The target is an acyl-CoA thioester hydrolase from Halobacteria, or possibly one domain of it: MSTYVTEIPVRFRDIDAMGHVNNAVYATYLEQARTAYVRDVLGADLSSIPTVLASLSLEFRRPVLLEDGSVTVEIDVPELGESSVPMTYEIRAEDGVVAEAESVQVAVDDEGSSRPISEDHRTAIESYHGL

The starting binder is an antibody Fv, comprising a heavy-chain and a light-chain variable domain: VH: EVQLQQSGPELVKPGASVKMSCKASGYTFTNHSMHWVKQKPGQGLEWIGYIDLGYGYIKYNEKFKGKATLTSDKSSSTAYMELSSLTSEDSAVYYCARGFAMDYWGQGTLVTVSA VL: DIVMTQSPATLSVTPGDRVSLSCRASQSVNKFLHWYRQKSHESPRLLIKYVSQLESGIPSRFSGSGSGSDFTLSINSVEPEDVGVYYCQNANPTQSTFGSGTKLEIK

Predicted complex (target, then binder):
Amino acid sequence: MSTYVTEIPVRFRDIDAMGHVNNAVYATYLEQARTAYVRDVLGADLSSIPTVLASLSLEFRRPVLLEDGSVTVEIDVPELGESSVPMTYEIRAEDGVVAEAESVQVAVDDEGSSRPISEDHRTAIESYHGL
Amino acid sequence: EVQLQQSGPELVKPGASVKMSCKASGYTFTNHSMHWVKQKPGQGLEWIGYIDLGYGYIKYNEKFKGKATLTSDKSSSTAYMELSSLTSEDSAVYYCARGFAMDYWGQGTLVTVSA
Amino acid sequence: DIVMTQSPATLSVTPGDRVSLSCRASQSVNKFLHWYRQKSHESPRLLIKYVSQLESGIPSRFSGSGSGSDFTLSINSVEPEDVGVYYCQNANPTQSTFGSGTKLEIK
């Protein structure tokens, strides 16, 4: 069983006038982590796997500063639906969890309608997370 | 009973093209990718590329870009590979295989390029 | 590209022997590693997927192990029907490659 972990740099452009990473930027950290996940777990690039983000929730625990340098994003897939890939996230800095999140991605066909997760991808995800 | 039925052998001249087929049955065609593999007589296996049958995405081994063209027809559950500008180096058995784990293989299509 | 090196090239054994076939990748392939057997005049057949997952219908005498770049296919008691050429595959969808094969023969 494995939790997927990737490191995301904090950039100067991420910082708002209050000196913190803008709350909306956390969602971009999650997107970057999903891109890395697709590369590392599915062996694919994101453009070859069309999905729709059906939901996203974020819980902010504490601010991220430029001085943190980077955050790590941990991704788990607790289960697989027929067409849906739910994901849970922890965003961590050196001294602990700064945010938690959940999302659901839905596989789509070339017309944008939901479709079953391809058997290639289902097998890869199940194999990685021990499902 | 998953089956991949490939088209029959081809005897072709150098410089010509050939298009072979792989008809799938016993499963939902668009839920898998279809891969193509080359095997020269008495030699090992060489991956050509795949087509994702649900998304339409295609990936080629760089060695086969310009040589092989992968297509499909969802309505007939058939994948196709066309080989162009044939030379004697293209004489081989060509397999189709389902998915990245290649759990089912066609019987192979023999292509012989002869002057 | 990732080169998959299989050893030995040929392995001659007696029925009942325990054998191990080696597959080494020039770079990590994570878990995208599959094993196939090809008997004379037949298509390849999947034996093991994702390093260690035995394919349905494959006898339990076959097992796979390894991680990263070093992988092993084991047959704990070889039977005469096991003759053939064994291939490992880096099954990464962007750059898939097969090993050169190990021919298994019965003495």

Residues are numbered sequentially along each chain, not by an antibody convention. All structures are computed, and every change in binding described here is a prediction rather than a measurement.

The site on the target is largely helical. One stretch supplies Glu119, Asp120, His121, Thr123, Ala124, Ser127 and Tyr128, preceded by the loop residues Arg115 and Ser118. Another runs from Arg39 through Asp40, Val41 and Leu42 into a loop at Gly43, with Ser48, Ile49 and Pro50 further along. In the starting model, the heavy chain covers the acidic pair Glu119 and Asp120, together with Arg115 and Pro50, while the light chain meets the less charged surfaces from Val41 to Gly43 and from Thr123 to Tyr128. Each trial is built on, and compared with, the best design so far, termed the reference.

The first trial makes heavy-chain Gly54Asp, and the predicted interaction loses a great deal of strength against the reference. This CDR-H2 glycine only grazes target Asp109, Asp110 and Arg115, and the variant cannot be placed reliably on the target. An aspartate could in principle pair with the arginine, but it also brings negative charge towards the target's aspartates and adds bulk where there was no side chain. Either effect may account for the loss, and the glycine is retained.

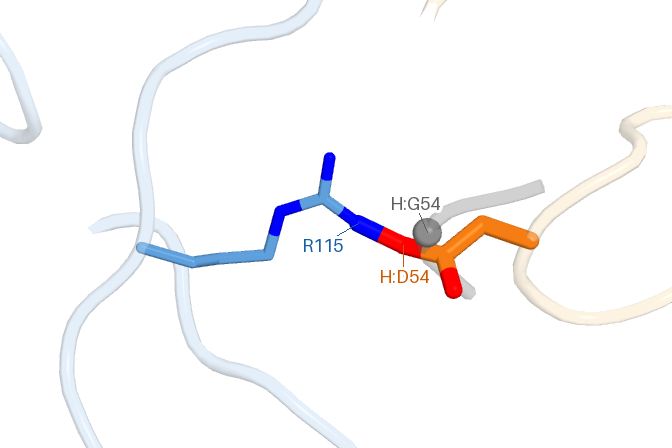
Heavy-chain Gly54Asp beside target Arg115, with the old side chain in gray, the new one in orange and target residues in blue, as in all the close-ups. Only one of the repeated predictions is pictured each time, with dashes for its possible hydrogen bonds; the text counts only contacts that most of the models share.

If we introduce light-chain Lys49Tyr, we see tighter predicted binding. The lysine, a framework residue adjoining CDR-L2, makes no consistent contact with the target, whereas the tyrosine rests against target Thr123. A broad ring plausibly covers this small helical residue better than a flexible, charged chain does. The variant becomes the reference.

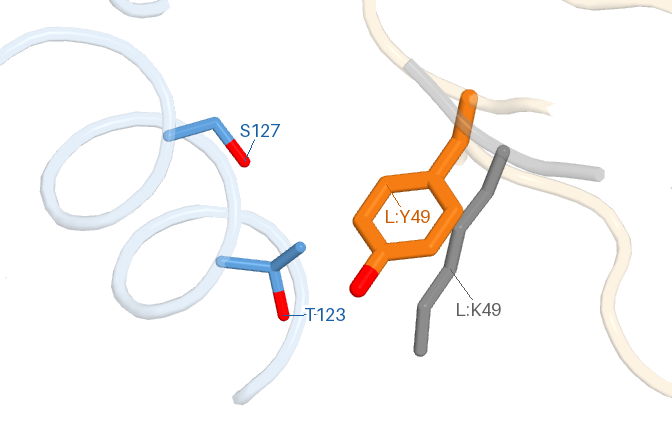
Light-chain Lys49Tyr with target Thr123 and Ser127.

Carrying heavy-chain Phe100Tyr, the binder is essentially unchanged in predicted binding. Both versions of this CDR-H3 residue lie against target Asp120 and hydrogen-bond to it through their backbone. The tyrosine also packs with target His121 and forms a hydrogen bond to it, while light-chain Asn92 and Thr94 come to touch target Gly43 and Ala44, respectively. These additions bring no evident benefit, perhaps because a new hydrogen bond must first repay the cost of displacing water. The reference keeps its phenylalanine.

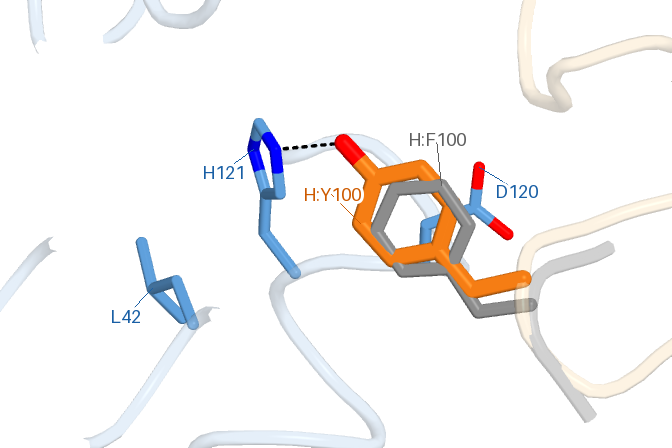
Heavy-chain Phe100Tyr with target Leu42, Asp120 and His121.

The next trial evaluates heavy-chain Ser33Glu, which is predicted to be a far looser binder than the reference. The CDR-H1 serine hydrogen-bonds to target Asp120 through both its backbone and its side chain, but the glutamate variant yields no dependable model of the complex. The likely reason is that a small hydrogen-bond donor has given way to a longer residue bearing the same charge as its partner. The mutation is discarded.

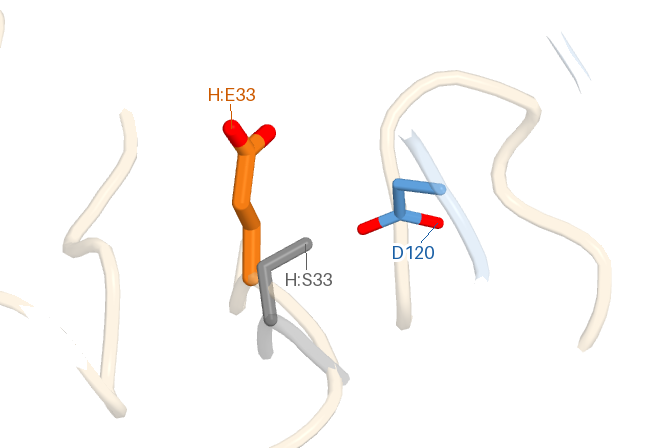
Heavy-chain Ser33Glu with target Asp120.

For heavy-chain His32Tyr combined with heavy-chain Tyr57Val, the computed verdict is better binding. In CDR-H1, the new tyrosine lies against target Glu119, as the histidine did. In CDR-H2, the valine gives up the contact that the old tyrosine made with target Ser48. Elsewhere, heavy-chain Tyr55 gains a hydrogen bond to target His121, and the backbone of heavy-chain Thr30 loses one to target Arg115. This suggests a modest reseating of the heavy-chain loops, although the gain cannot be assigned to either mutation alone. Both are carried forward.

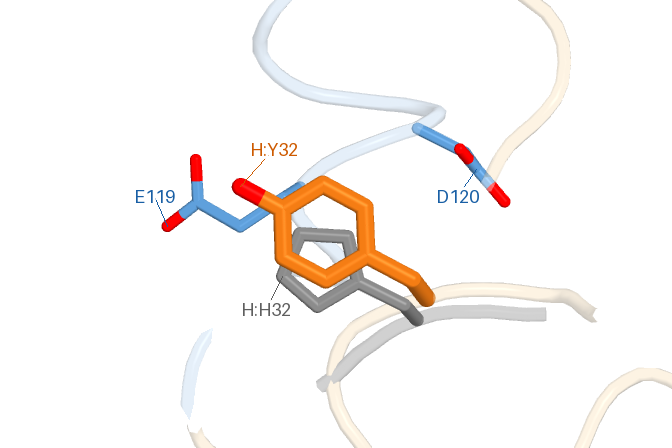
Heavy-chain His32Tyr with target Glu119 and Asp120.

Light-chain Tyr49Asn renders the binder much less potent in predicted binding. The packing against target Thr123 disappears, and the asparagine finds no lasting partner. Since the original lysine also lacked this contact and also fared worse than tyrosine, covering Thr123 appears to be the useful function of the position. The tyrosine stays.

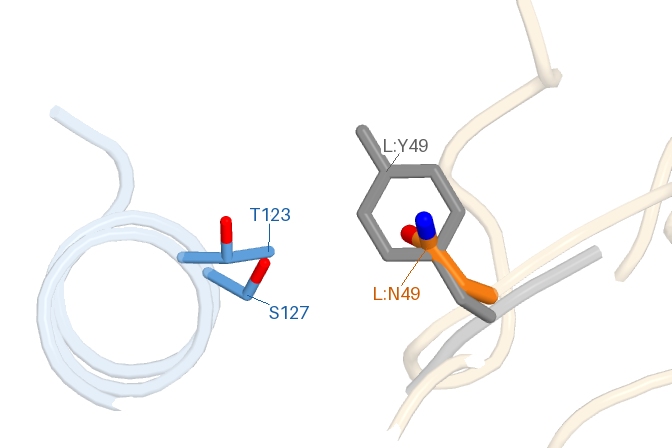
Light-chain Tyr49Asn with target Thr123 and Ser127.

With light-chain Lys31Arg and light-chain Phe32Tyr together, the modelled interaction falls far below that of the reference. Both positions are in CDR-L1. The arginine preserves the lysine's packing on target Tyr128 and adds a hydrogen bond to the backbone of target Ser127. The phenylalanine lies across target Asp40, Val41, Leu42 and Gly43, whereas the tyrosine hydrogen-bonds to the backbone of that stretch and packs only against Val41. Trading broad packing for polar contacts may be costly here, but the two mutations are not separated, and neither is kept.

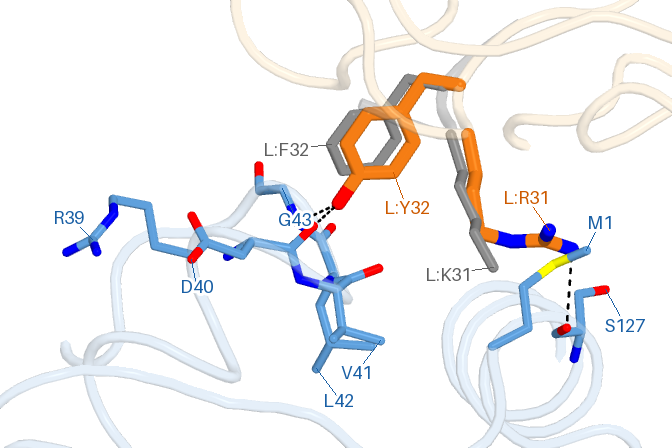
Light-chain Lys31Arg and Phe32Tyr with target Arg39 to Gly43, Ser127 and Met1.

When heavy-chain Phe100Tyr is introduced alongside light-chain Tyr50Val, much looser binding is predicted. In the reference, the heavy-chain phenylalanine engages target Asp120, and the CDR-L2 tyrosine spans target Thr123, Ala124 and Ser127. No credible binding geometry emerges for the variant. Because Phe100Tyr alone was neutral in an earlier reference, suspicion falls on the valine, which is probably too short to span that helical face. It is not tested alone, however, and the pair is discarded.

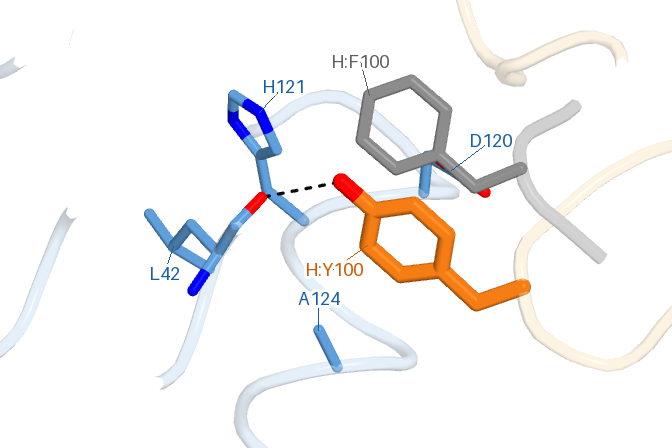
Heavy-chain Phe100Tyr with target Leu42, Asp120, His121 and Ala124.

Bearing light-chain Phe32Asp, the binder is severely impaired in predicted binding. The ring that covered target Asp40 to Gly43 is gone, and the placement of the antibody becomes uncertain. A short carboxylate would be expected to suit this patch poorly, since it faces nonpolar side chains, backbone carbonyls and the like charge of target Asp40. The phenylalanine is retained.

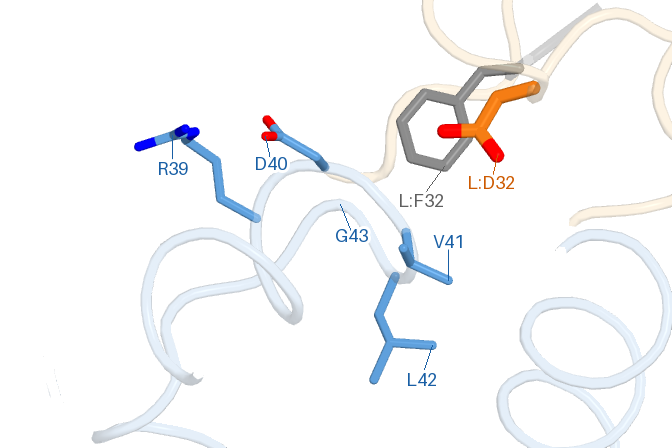
Light-chain Phe32Asp, laid onto the pose of the earlier design, with target Arg39 to Gly43.

Heavy-chain Tyr55Phe and light-chain Tyr49Trp are evaluated together, and the result is a far weaker predicted binder than the reference. Heavy-chain Tyr55, in CDR-H2, packs against target Pro50 and His121 and hydrogen-bonds to the latter, a bond that a phenylalanine side chain cannot make. Tryptophan, in turn, may be too large for the space over target Thr123. With no trustworthy model of the variant complex, the two explanations cannot be distinguished. The reference is unchanged.

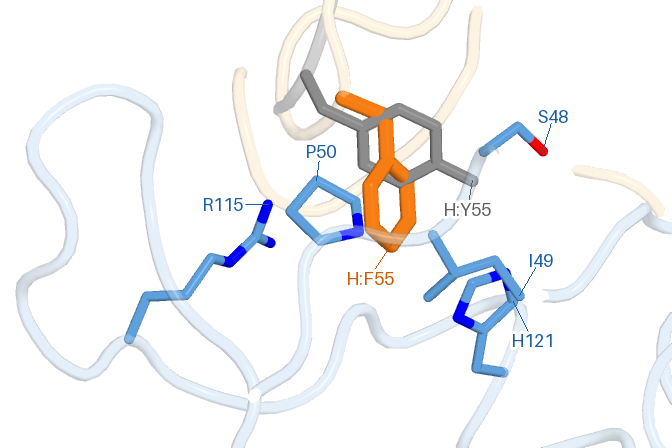
Heavy-chain Tyr55Phe, laid onto the pose of the earlier design, with target Ser48, Ile49, Pro50, Arg115 and His121.

For light-chain Tyr50Phe, the prediction is much worse binding. The phenylalanine still lies along target Thr123, Ala124 and Ser127, so the contacts do not explain the loss. The missing hydroxyl evidently matters to the outcome, although it forms no identified hydrogen bond with the target. The mutation is not adopted.

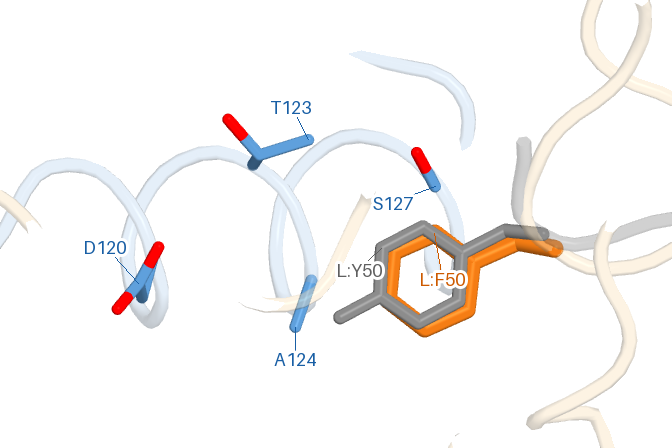
Light-chain Tyr50Phe with target Asp120, Thr123, Ala124 and Ser127.

Light-chain Tyr50Gln makes the binder far less potent in predicted binding. Glutamine offers a polar tip but no flat ring to lay along target Thr123, Ala124 and Ser127, and the variant has no well-defined bound position. Taken with the phenylalanine and valine variants, this suggests that the position needs the ring and the hydroxyl together. The tyrosine remains.

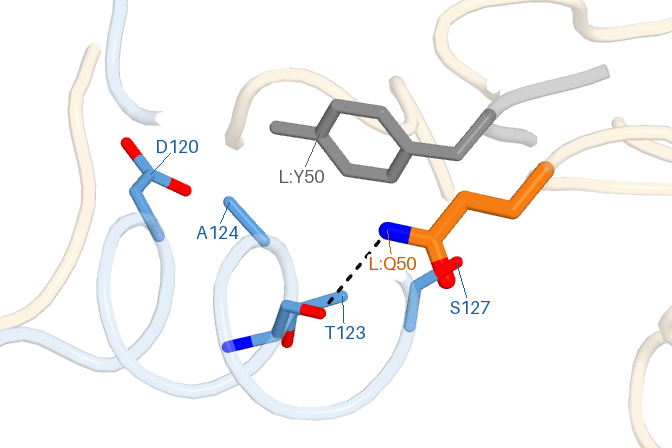
Light-chain Tyr50Gln with target Asp120, Thr123, Ala124 and Ser127.

The interaction made by the light-chain Lys31His variant gains predicted strength over the reference. Where the lysine touches only target Tyr128, the histidine also packs against target Val41 and Ala124 and hydrogen-bonds to the backbone of Val41. Its compact, polar ring thus bridges the two helical stretches of the site, which probably explains the gain. The arginine tried earlier, in a double mutant, made no such bridge. The histidine enters the reference.

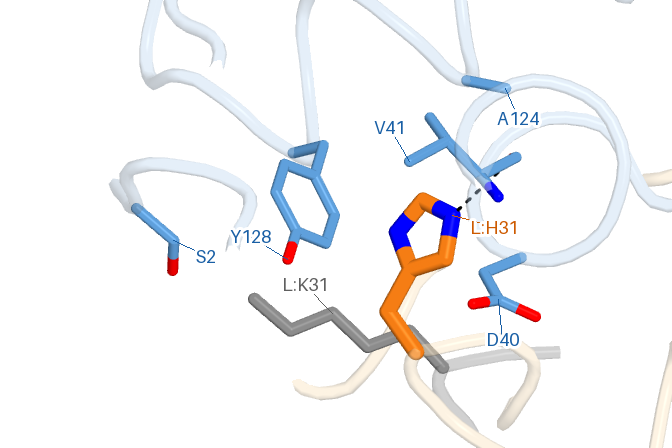
Light-chain Lys31His with target Ser2, Asp40, Val41, Ala124 and Tyr128.

If we introduce heavy-chain Asn31Ser with heavy-chain Phe100Asn, the modelled binding is tighter. In CDR-H1, the serine preserves both the packing on target Glu119 and the backbone-to-backbone hydrogen bond with it. In CDR-H3, the asparagine keeps the backbone hydrogen bond and packing with target Asp120, but loses the contact that the phenylalanine has by now made with target His121. Smaller polar side chains may sit more comfortably beside the acidic pair, though the contacts show no gain and neither mutation is isolated. Both are carried forward.

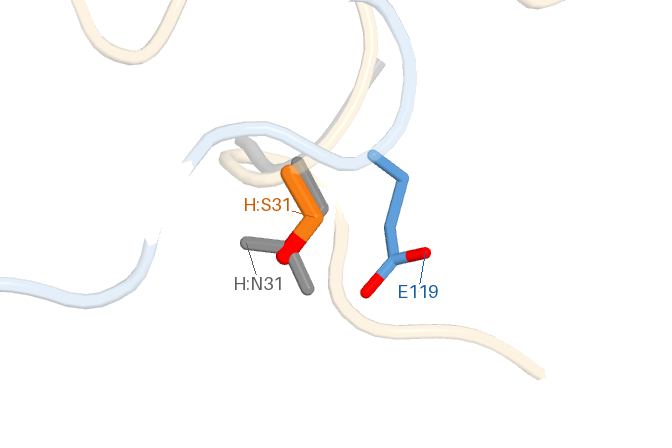
Heavy-chain Asn31Ser with target Glu119.

Carrying heavy-chain Tyr55Ile, the binder is predicted to bind about as well as the reference. The tyrosine here touches target Ile49, Pro50, Arg115, Ser118 and His121 and hydrogen-bonds to His121, whereas the isoleucine touches only Pro50. Nonpolar packing on the proline may therefore be sufficient. This also makes the missing hydroxyl a less persuasive explanation for the earlier loss with heavy-chain Tyr55Phe and light-chain Tyr49Trp. The reference keeps its tyrosine.

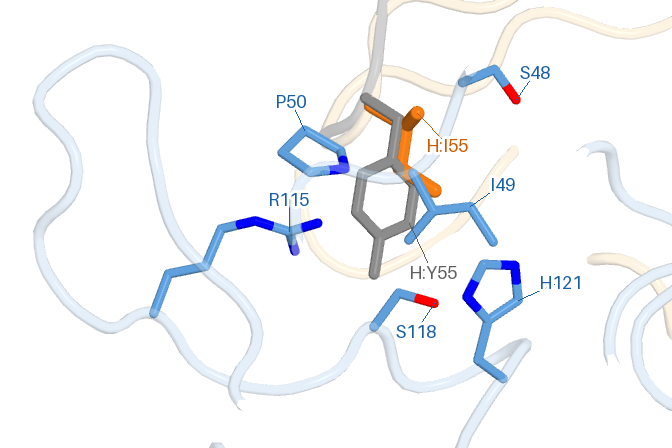
Heavy-chain Tyr55Ile with target Ser48, Ile49, Pro50, Arg115, Ser118 and His121.

The best design overall therefore carries heavy-chain Asn31Ser, His32Tyr, Tyr57Val and Phe100Asn, with light-chain Lys31His and Lys49Tyr. Its interface is modelled with confidence, and it is predicted to bind far better than the starting antibody.

Its sequence is: VH: EVQLQQSGPELVKPGASVKMSCKASGYTFTSYSMHWVKQKPGQGLEWIGYIDLGYGVIKYNEKFKGKATLTSDKSSSTAYMELSSLTSEDSAVYYCARGNAMDYWGQGTLVTVSA VL: DIVMTQSPATLSVTPGDRVSLSCRASQSVNHFLHWYRQKSHESPRLLIYYVSQLESGIPSRFSGSGSGSDFTLSINSVEPEDVGVYYCQNANPTQSTFGSGTKLEIK

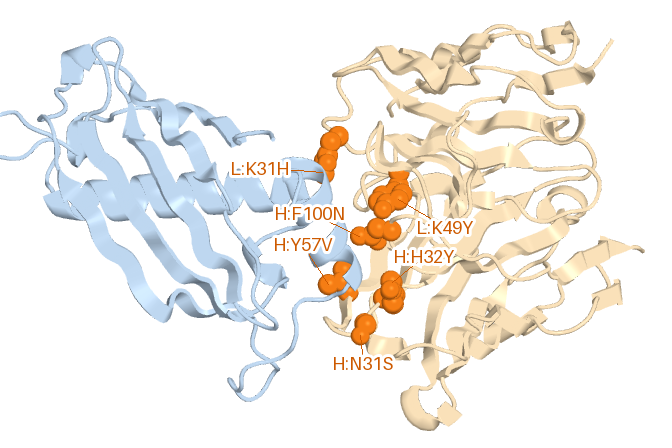
The whole final complex, with the target in pale blue, the binder in pale orange and the side chains that differ from the start as orange spheres.

Against this target, the predictions favor a light chain that covers the helical surfaces with aromatic rings of particular kinds. These are histidine at position 31, bridging target Val41, Ala124 and Tyr128; phenylalanine at 32, over target Asp40 to Gly43; tyrosine at 49, on target Thr123; and tyrosine at 50, along target Thr123, Ala124 and Ser127. Position 50 tolerates none of the replacements tried, even phenylalanine.

On the heavy chain, they favor uncharged residues around the target's acidic pair. Ser31 and Tyr32 meet target Glu119, while Ser33 and Asn100 meet target Asp120, with much of the hydrogen bonding supplied by the binder's backbone. Position 100 does not require a ring, and position 55 accepts either tyrosine or isoleucine over target Pro50. Position 54 is best left as glycine, whose backbone hydrogen-bonds to target Arg115 in the final model.

The predictions disfavor new carboxylates at heavy-chain positions 33 and 54 and light-chain position 32, all of which lie near target aspartates, and the exchange of the light-chain rings for small or flexible side chains. They also give no reason to pursue hydrogen bonds for their own sake, since variants that add them can leave computed binding unchanged or much weaker.